# Editing a nanobody against the chaperone Tir

The target is the bacterial molecular chaperone Tir: MEMFDGFISAIASEFKIRFHKDMQGSYTTNIEFDNNRSQEVLITLSKDEAGDRIINYYSIVGRLRKDLAELYKYCLQLNTTLDYGALALLDDTLILRNSILLRDCDPVRFMKSLSFIAAKADELEEVLIKENIY

The starting nanobody, numbered sequentially along its chain: QVQLQESGGGLVQAGGSLRLSCAASGTDDTVQSFGWYRQAPGKERELVAGIDLLGFKTYADSVKSRFTISRDNAKNTVYLQMNSLKPEDTAVYYCAARVSGRYYKYYWGQGTQVTVSS

In silico complex, binder last:
Amino acid sequence: MEMFDGFISAIASEFKIRFHKDMQGSYTTNIEFDNNRSQEVLITLSKDEAGDRIINYYSIVGRLRKDLAELYKYCLQLNTTLDYGALALLDDTLILRNSILLRDCDPVRFMKSLSFIAAKADELEEVLIKENIY
Amino acid sequence: QVQLQESGGGLVQAGGSLRLSCAASGTDDTVQSFGWYRQAPGKERELVAGIDLLGFKTYADSVKSRFTISRDNAKNTVYLQMNSLKPEDTAVYYCAARVSGRYYKYYWGQGTQVTVSS
């Protein structure tokens, strides 16, 4: 836990990013884009089956209102084009998530993938969620 | 407006069980995190348990192994299963939620009374 908190503090200092510690002890941050757009990323620590510490980070794309096989297939196909992370479905919530071993993680590598996750999730929310409202 | 509705409180004998529920309504956005807090007379409100969207959980030391937090994302509902209740667990229990896209704002329920008699 101290190693993880130290890593988050180093990120905050080096990249001038604010983190908020949520009720369950996970960190959240908002990645800001142009025109006051932003995207939240949640960052959580877990252990794999071998007991190694895993940093998990994800951003919510949105809630799917319809159970459409064609949409799920499209998301799986889209995963083949992503530089980082993968789309996943938690019940009706579509997320974009990634994970990395804590001991192998460096701040620059982490921020590159986190920024991609945030930007792509924001893009896909617009394309997949908001355009489907009509 | 986001509203949280708690249910499941009541009077129970020591050693008994209760299950609290809290449903979030008034938003189409996903609830990122839920928490259960409690406040006994003359004491400060304290976090009992928290859970995020992926199911990562935390518990206060005083309730660890006796209480279990869970969530149903489709219903925007969080649960607290409270087993092996003790008189010290007597308090008003509050549901708290943070909704995605609402930055660091927490929404609170009205609370539900839990009373554990000896």
């Amino acid at each position: 836990m101290e190693m993880f908190d130290g890593f988050i503090s180093a990120i905050a200092s080096e990249f001038k990013i604010r983190f908020h510690k949520d009720m369950q002890g996970s960190y959240t941050t908002n990645i800001e884009f142009d025109n006051n757009r932003s995207q939240e990323v949640l960052i959580t620590l877990s252990k794999d089956e071998a007991g190694d510490r895993i940093i998990n980070y994800y951003s919510i794309v949105g809630r799917l209102r319809k159970d459409l096989a064609e949409l799920y297939k499209y998301c799986l196909q889209l995963n083949t084009t992503l530089d980082y992370g993968a789309l996943a479905l938690l019940d009706d919530t579509l997320i974009l998530r990634n994970s990395i071993l804590l001991r192998d993680c460096d701040p620059v590598r982490f921020m590159k993938s986190l920024s991609f996750i945030a930007a792509k999730a924001d893009e896909l929310e617009e394309v997949l969620i908001k355009e489907n409202i009509y | 407006q986001v509203q949280l509705q708690e249910s499941g409180g009541g009077l129970v004998q020591a050693g008994g069980s209760l299950r609290l529920s809290c449903a979030a309504s008034g938003t189409d956005d996903t609830v990122q995190s839920f928490g259960w807090y409690r406040q006994a007379p003359g004491k400060e409100r304290e976090l009992v348990a928290g859970i995020d969207l992926l199911g990562f959980k935390t518990y206060a030391d005083s309730v660890k192994s006796r209480f279990t937090i869970s969530r149903d994302n489709a219903k925007n509902t969080v649960y607290l299963q409270m087993n092996s209740l003790k008189p010290e667990d007597t308090a008003v229990y509050y549901c708290a939620a943070r909704v995605s896209g609402r930055y660091y704002k927490y929404y609170w329920g009205q609370g539900t009374q839990v009373t554990v008699s000896s």

All structures and outcomes here are computed predictions, with no experiment behind them.

## T30->I, L54->I and F56->V

In the nanobody's CDR1, T30 touches target I60 and hydrogen-bonds to T93. In CDR2, L54 meets target Y58 and L90, while F56 covers T44, S46 and N56.

The mutant is computed to be favorable and becomes the current lead. I30 rests against target I60 and T93, I54 against N56 and Y58, and V56 against S46. Compact, branched side chains may suit these strands, though no single edit can take the credit.

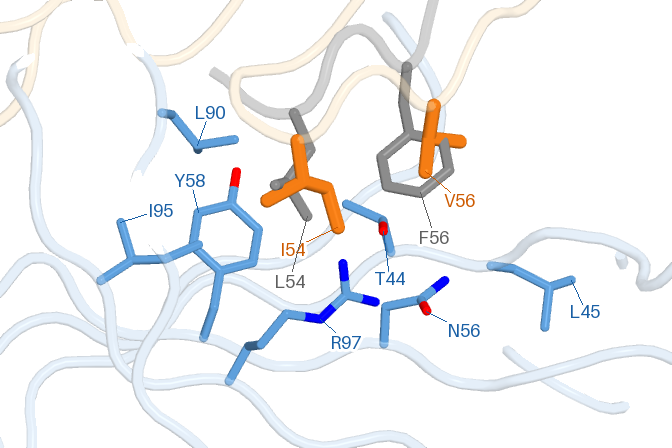
L54->I and F56->V near target T44, N56, Y58 and L90, with old side chains gray, new ones orange and target residues blue. Here and below, any dashes link polar atoms that lie close in one sampled model; the text counts only contacts that most of the models share.

## T58->V and Y104->G

The binder's T58, in CDR2, only grazes target Q24. Y104, in CDR3, leans on target H20.

This pair is computed to be favorable, so both edits carry forward. V58 stays as peripheral as the threonine, and G104 hardly reaches target H20. The contacts don't explain the gain.

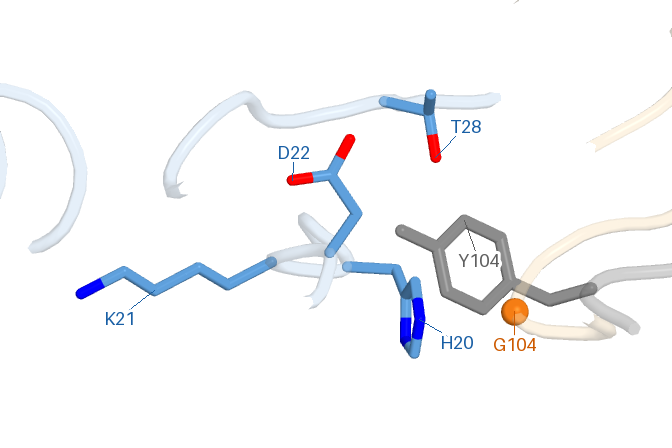
Y104->G beside target H20, K21, D22 and T28.

## I30->V and Y106->D

I30 sits against target I60 and T93. In CDR3, Y106 lies on target D22 and M23 and hydrogen-bonds to the M23 backbone.

The result is computed to be unfavorable. V30 keeps its neighbors and adds target R63, but D106 scarcely reaches M23. Losing the tyrosine's contacts, with a new negative charge near target D22, is the likelier cost.

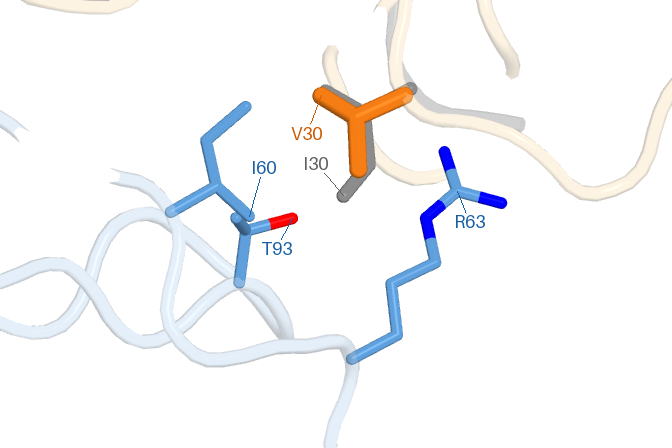
I30->V beside target I60, R63 and T93.

## Q32->V and S100->R

Q32, in CDR1, hydrogen-bonds to target E40 and touches L42. S100, in CDR3, only brushes target E40 and I60.

Together the edits are computed to be favorable, giving a new current lead. V32 keeps the nonpolar contact with target L42. R100 lies along target I60, hydrogen-bonds to its backbone and forms a salt bridge with E125. Arginine's reach and charge probably help, although the valine may contribute.

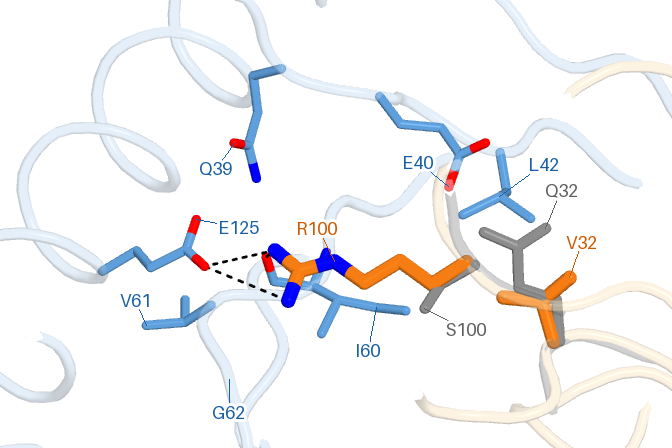
S100->R and Q32->V among target E40, L42, I60 and E125.

## F34->Y, G35->S and G50->L

All these binder positions lie near target Q24. F34 hydrogen-bonds to it through its backbone, while G35 and G50 graze it.

This mutant is computed to be strongly unfavorable. L50 reaches target Q24, but Y34 and S35 hold no lasting contact, and the binder's Y106 loses target D22. The added bulk may crowd the area or disturb the nanobody's core.

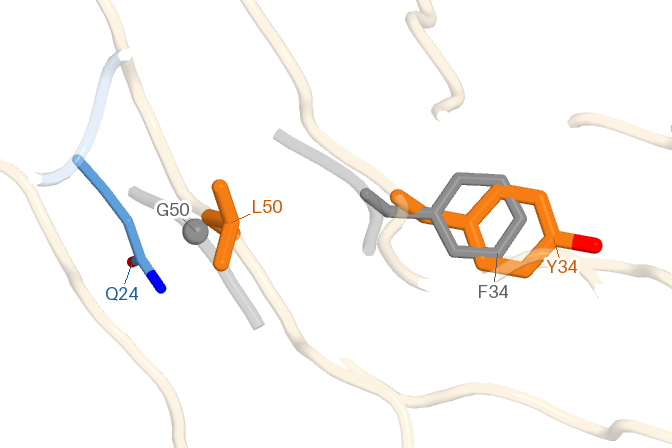
G50->L and F34->Y around target Q24.

## S33->G, D52->S and Y106->Q

S33 in CDR1 skims target Q24, and D52 in CDR2 hydrogen-bonds to target T44. Y106 holds target D22 and M23.

The combination is computed to be unfavorable. G33 loses contact, S52 only brushes target T44 and Y58, and Q106 hardly meets M23. Each replacement is smaller, and hydrogen bonds likely disappear without compensation.

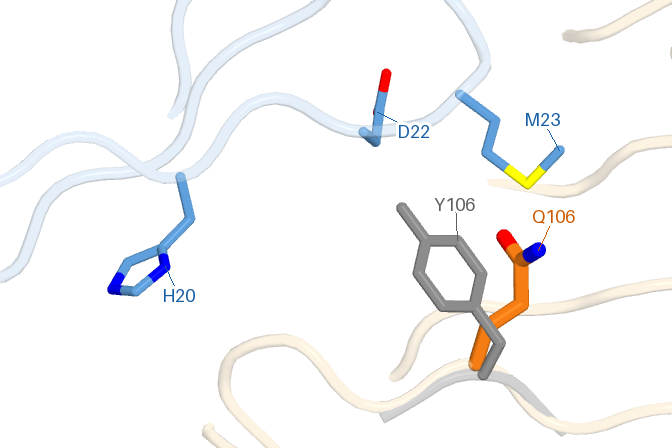
Y106->Q near target H20, D22 and M23.

## I30->W and I54->F

I30 rests on target I60, and I54 on target N56 and Y58.

The aromatic pair is computed to be strongly unfavorable. The nanobody no longer settles into a reliable position, so there are no new contacts to read. One or both rings may be too large for the available space.

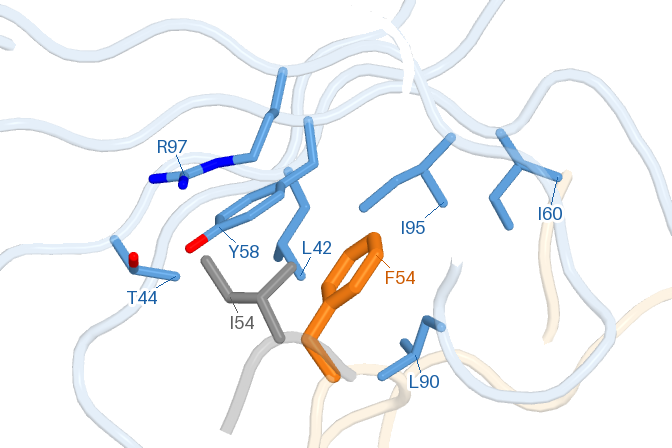
I54->F near target T44, Y58, L90 and I95.

## V32->F, S33->R and Y103->F

V32 touches target L42, and S33 grazes Q24. In CDR3, Y103 lies across target T28, N30 and E40, hydrogen-bonding to N30.

These edits are computed to be unfavorable by a wide margin. Yet F32 adds target E40 and I60, R33 forms a salt bridge with D22, and F103 spreads onto H20 and T29 while losing its hydrogen bond. The contacts don't explain so large a drop, and having more of them is no guarantee of a better fit.

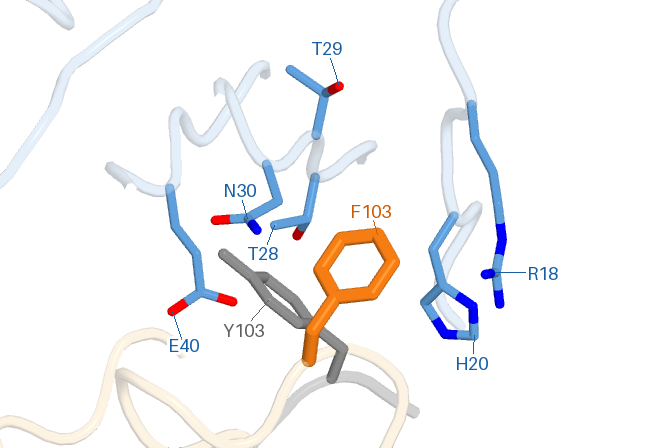
Y103->F near target H20, T28, N30 and E40.

## D52->L and Y103->R

D52 hydrogen-bonds to target T44, while Y103 covers target T28, N30 and E40.

A strongly unfavorable outcome is computed. L52 touches target T44 but cannot hydrogen-bond through its side chain. R103 finds no stable partner despite the nearby target E40, and the binder's R98 loses its bond to T28. Weakening both loops at once plausibly accounts for the drop.

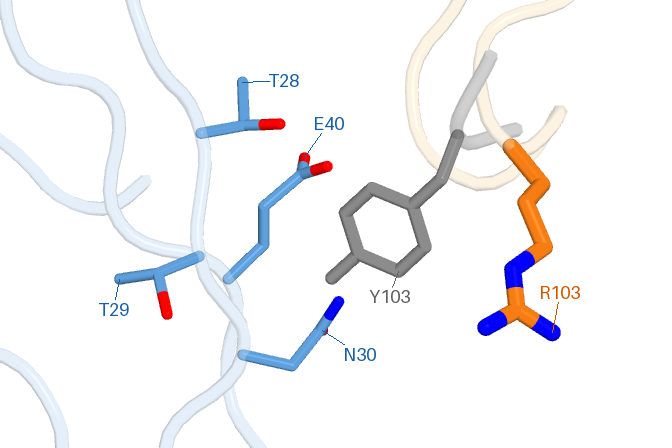
Y103->R beside target T28, N30 and E40.

## R100->G and Y106->E

R100 engages target I60 and E125. Y106 engages target D22 and M23.

The mutant is computed to be unfavorable. G100 merely brushes target E40, and E106 barely reaches M23. The binder's R98 gains a salt bridge with target E40, apparently too little to compensate. Removing a positive charge and adding a negative one probably suits this acidic area poorly.

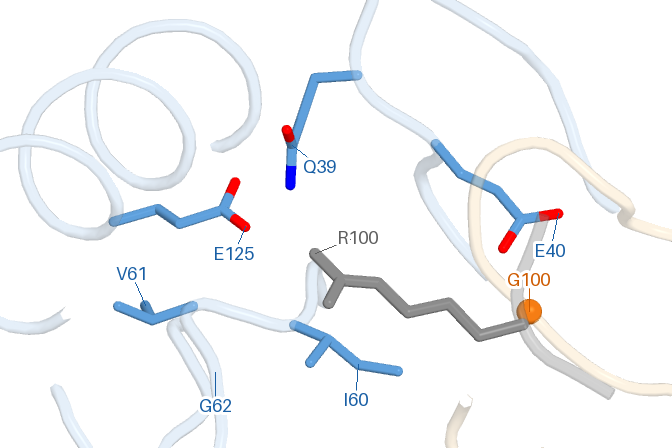
R100->G near target E40, I60 and E125.

## V56->G and R98->K

V56 rests on target T44 and S46. R98, in CDR3, forms a salt bridge with target D22 and hydrogen-bonds to T28.

This change is computed to be unfavorable. G56 loses contact, and K98 only skims target D22 and T28. Lysine keeps the charge but lacks arginine's broad hydrogen-bonding group, which may matter here, as may the missing valine.

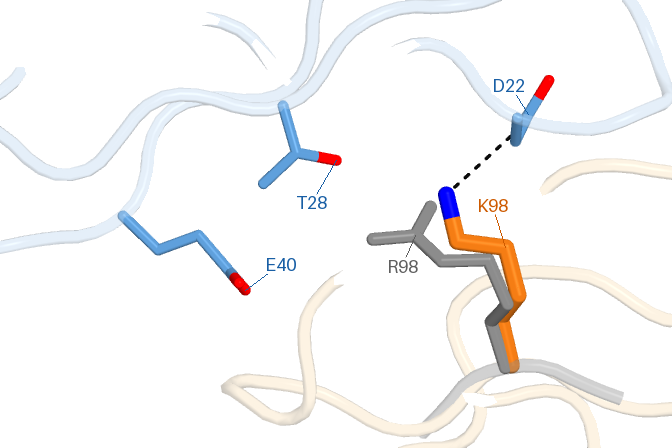
R98->K beside target D22, T28 and E40.

## D28->G, G50->T and D52->S

The backbone of the binder's D28, in CDR1, hydrogen-bonds to target R63. G50 grazes target Q24, and D52 bonds to T44.

The trio is computed to be strongly unfavorable. G28 and S52 give up those hydrogen bonds. T50 meets target Q24 and the binder's S33 bonds to it, but F34 and framework L47 lose hold of it. Lost polar anchors and a rearrangement around Q24 could both contribute.

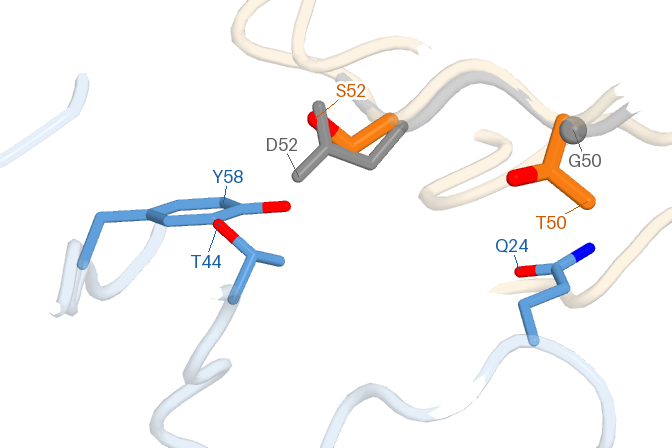
D52->S and G50->T near target Q24, T44 and Y58.

## F34->Y, G35->T and R98->N

F34's backbone bonds to target Q24, which G35 brushes. R98 links target D22 and T28.

The outcome is computed to be unfavorable. Y34 keeps the backbone bond and T35 adds a hydrogen bond to target Q24, but N98 holds nothing steadily. As with lysine, losing the arginine's salt bridge is a likely cost.

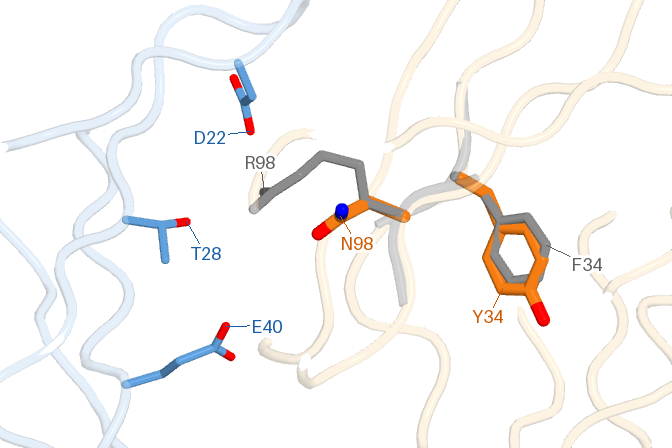
R98->N and F34->Y, with target D22, T28 and E40.

## I30->N, L53->F and Y103->L

I30 touches target I60, and L53 in CDR2 sits among target Y58, I60 and L90. Y103 spans target T28, N30 and E40.

This mutant is computed to be roughly neutral and is not carried forward. The binder's N30 keeps target I60 and hydrogen-bonds to T93. F53 extends to target T93 and I95, while L103 settles on H20 and T28. The hydrophobic patch seems to accept a ring at 53, though gains and losses could be cancelling.

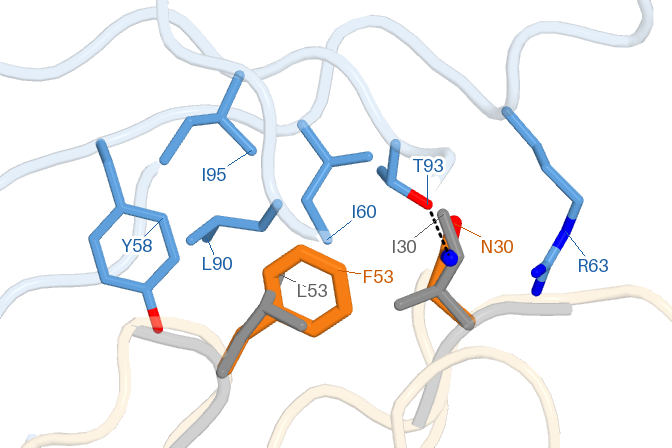
L53->F and I30->N near target Y58, I60, L90, T93 and I95.

## G50->T, I51->R and Y106->I

G50 and I51, in CDR2, make only glancing contact with target Q24. Y106 lies on target D22 and M23.

The set is computed to be unfavorable. T50 and I106 both touch target M23, but the tyrosine's hydrogen bond is gone and R51 finds no partner. Framework W108 also loses target M23. Nonpolar contact alone may not replace the tyrosine, though the CDR2 edits could share the blame.

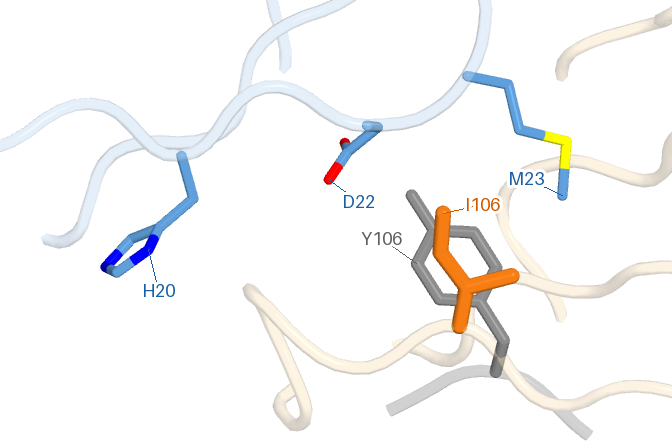
Y106->I beside target H20, D22 and M23.

## D29->R, S33->L and G101->N

In CDR1, D29 grazes target R63 and S33 grazes Q24. In CDR3, G101's backbone hydrogen-bonds to target E40.

This mutant is computed to be favorable and takes over as the current lead. R29 stays peripheral, N101 keeps the backbone bond, and L33 now rests against target D22. The binder's R98 adds a salt bridge with target E40 and D52 bonds to Y58, while F34 loses Q24. Better filling near D22 may help, but the edits can't be separated.

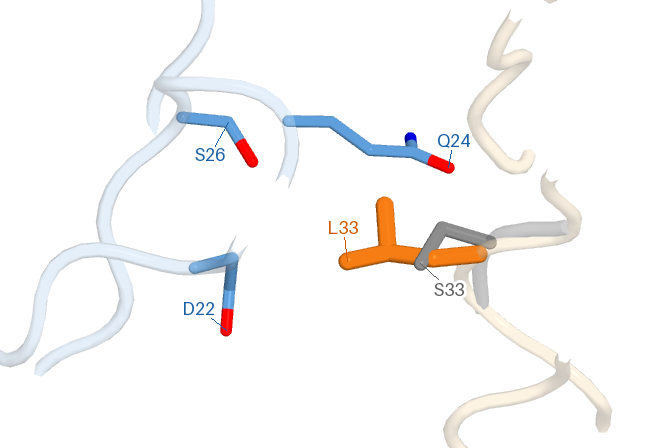
S33->L among target D22, Q24 and S26.

## R100->Q and N101->S

R100 bonds to the target's I60 backbone and pairs with E125. N101's backbone bonds to target E40.

The pair is computed to be unfavorable. Q100 still touches target I60 but loses the hydrogen bond and salt bridge, and S101 only brushes E40. Alongside the glycine mutant, this suggests that position 100 benefits from both length and positive charge.

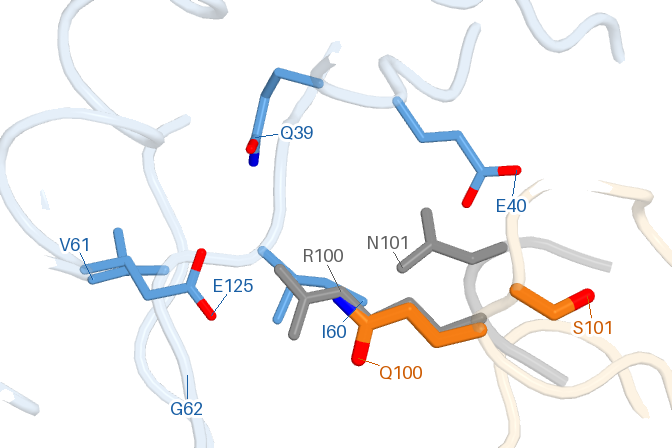
R100->Q and N101->S near target E40, I60 and E125.

## Y103->L and Y106->R

Y103 now rests on target H20 and T28. Y106 lies against target M23 and bonds to its backbone.

The edits are computed to make little difference, so the current lead stays. L103 keeps the same neighbors, and R106 hydrogen-bonds to the target's D22 backbone. Framework Y37 and W108 lose target M23 as the binder's L33 and V58 gain it. Keeping a bond to the target backbone may be why arginine is tolerated.

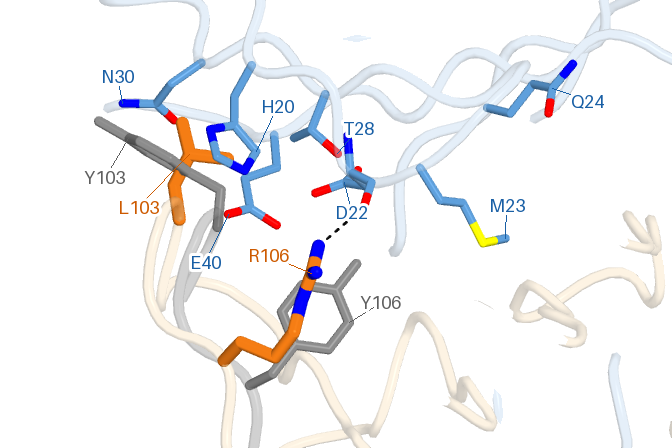
Y103->L and Y106->R near target H20, D22, M23 and T28.

## What Tir wants from a binder

The best design is the lead made by D29->R, S33->L and G101->N, which also carries T30->I, Q32->V, L54->I, F56->V, T58->V, S100->R and Y104->G. It is computed to be far more favorable than the start, with a confidently predicted interface.

Its sequence: QVQLQESGGGLVQAGGSLRLSCAASGTDRIVVLFGWYRQAPGKERELVAGIDLIGVKVYADSVKSRFTISRDNAKNTVYLQMNSLKPEDTAVYYCAARVRNRYGKYYWGQGTQVTVSS

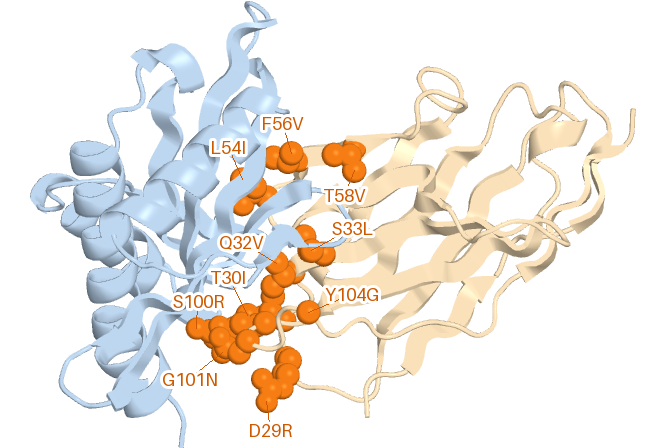
The whole final complex, with the target pale blue, the binder pale orange and side chains that differ from the start as orange spheres.

The predictions favor arginines at binder positions 98 and 100, the first pairing with target D22 and E40, the second with E125. They also favor modest hydrophobic side chains at 30, 32, 53, 54 and 56, along the strands bearing target L42, T44, Y58 and I60, and leucine at 33 against D22. Position 52 fares best with its hydrogen-bonding aspartate.

Tyrosine or leucine suits binder position 103, over target H20 and T28. Position 106 appears to need a side chain that bonds to the target backbone at D22 or M23, as tyrosine and arginine do.

The predictions argue against acidic residues at 106, replacing the arginines at 98 or 100, enlarging the glycines at 35 and 50, and placing large rings at 30 and 54 together. Every mutant combined edits, so each single-position preference remains an inference.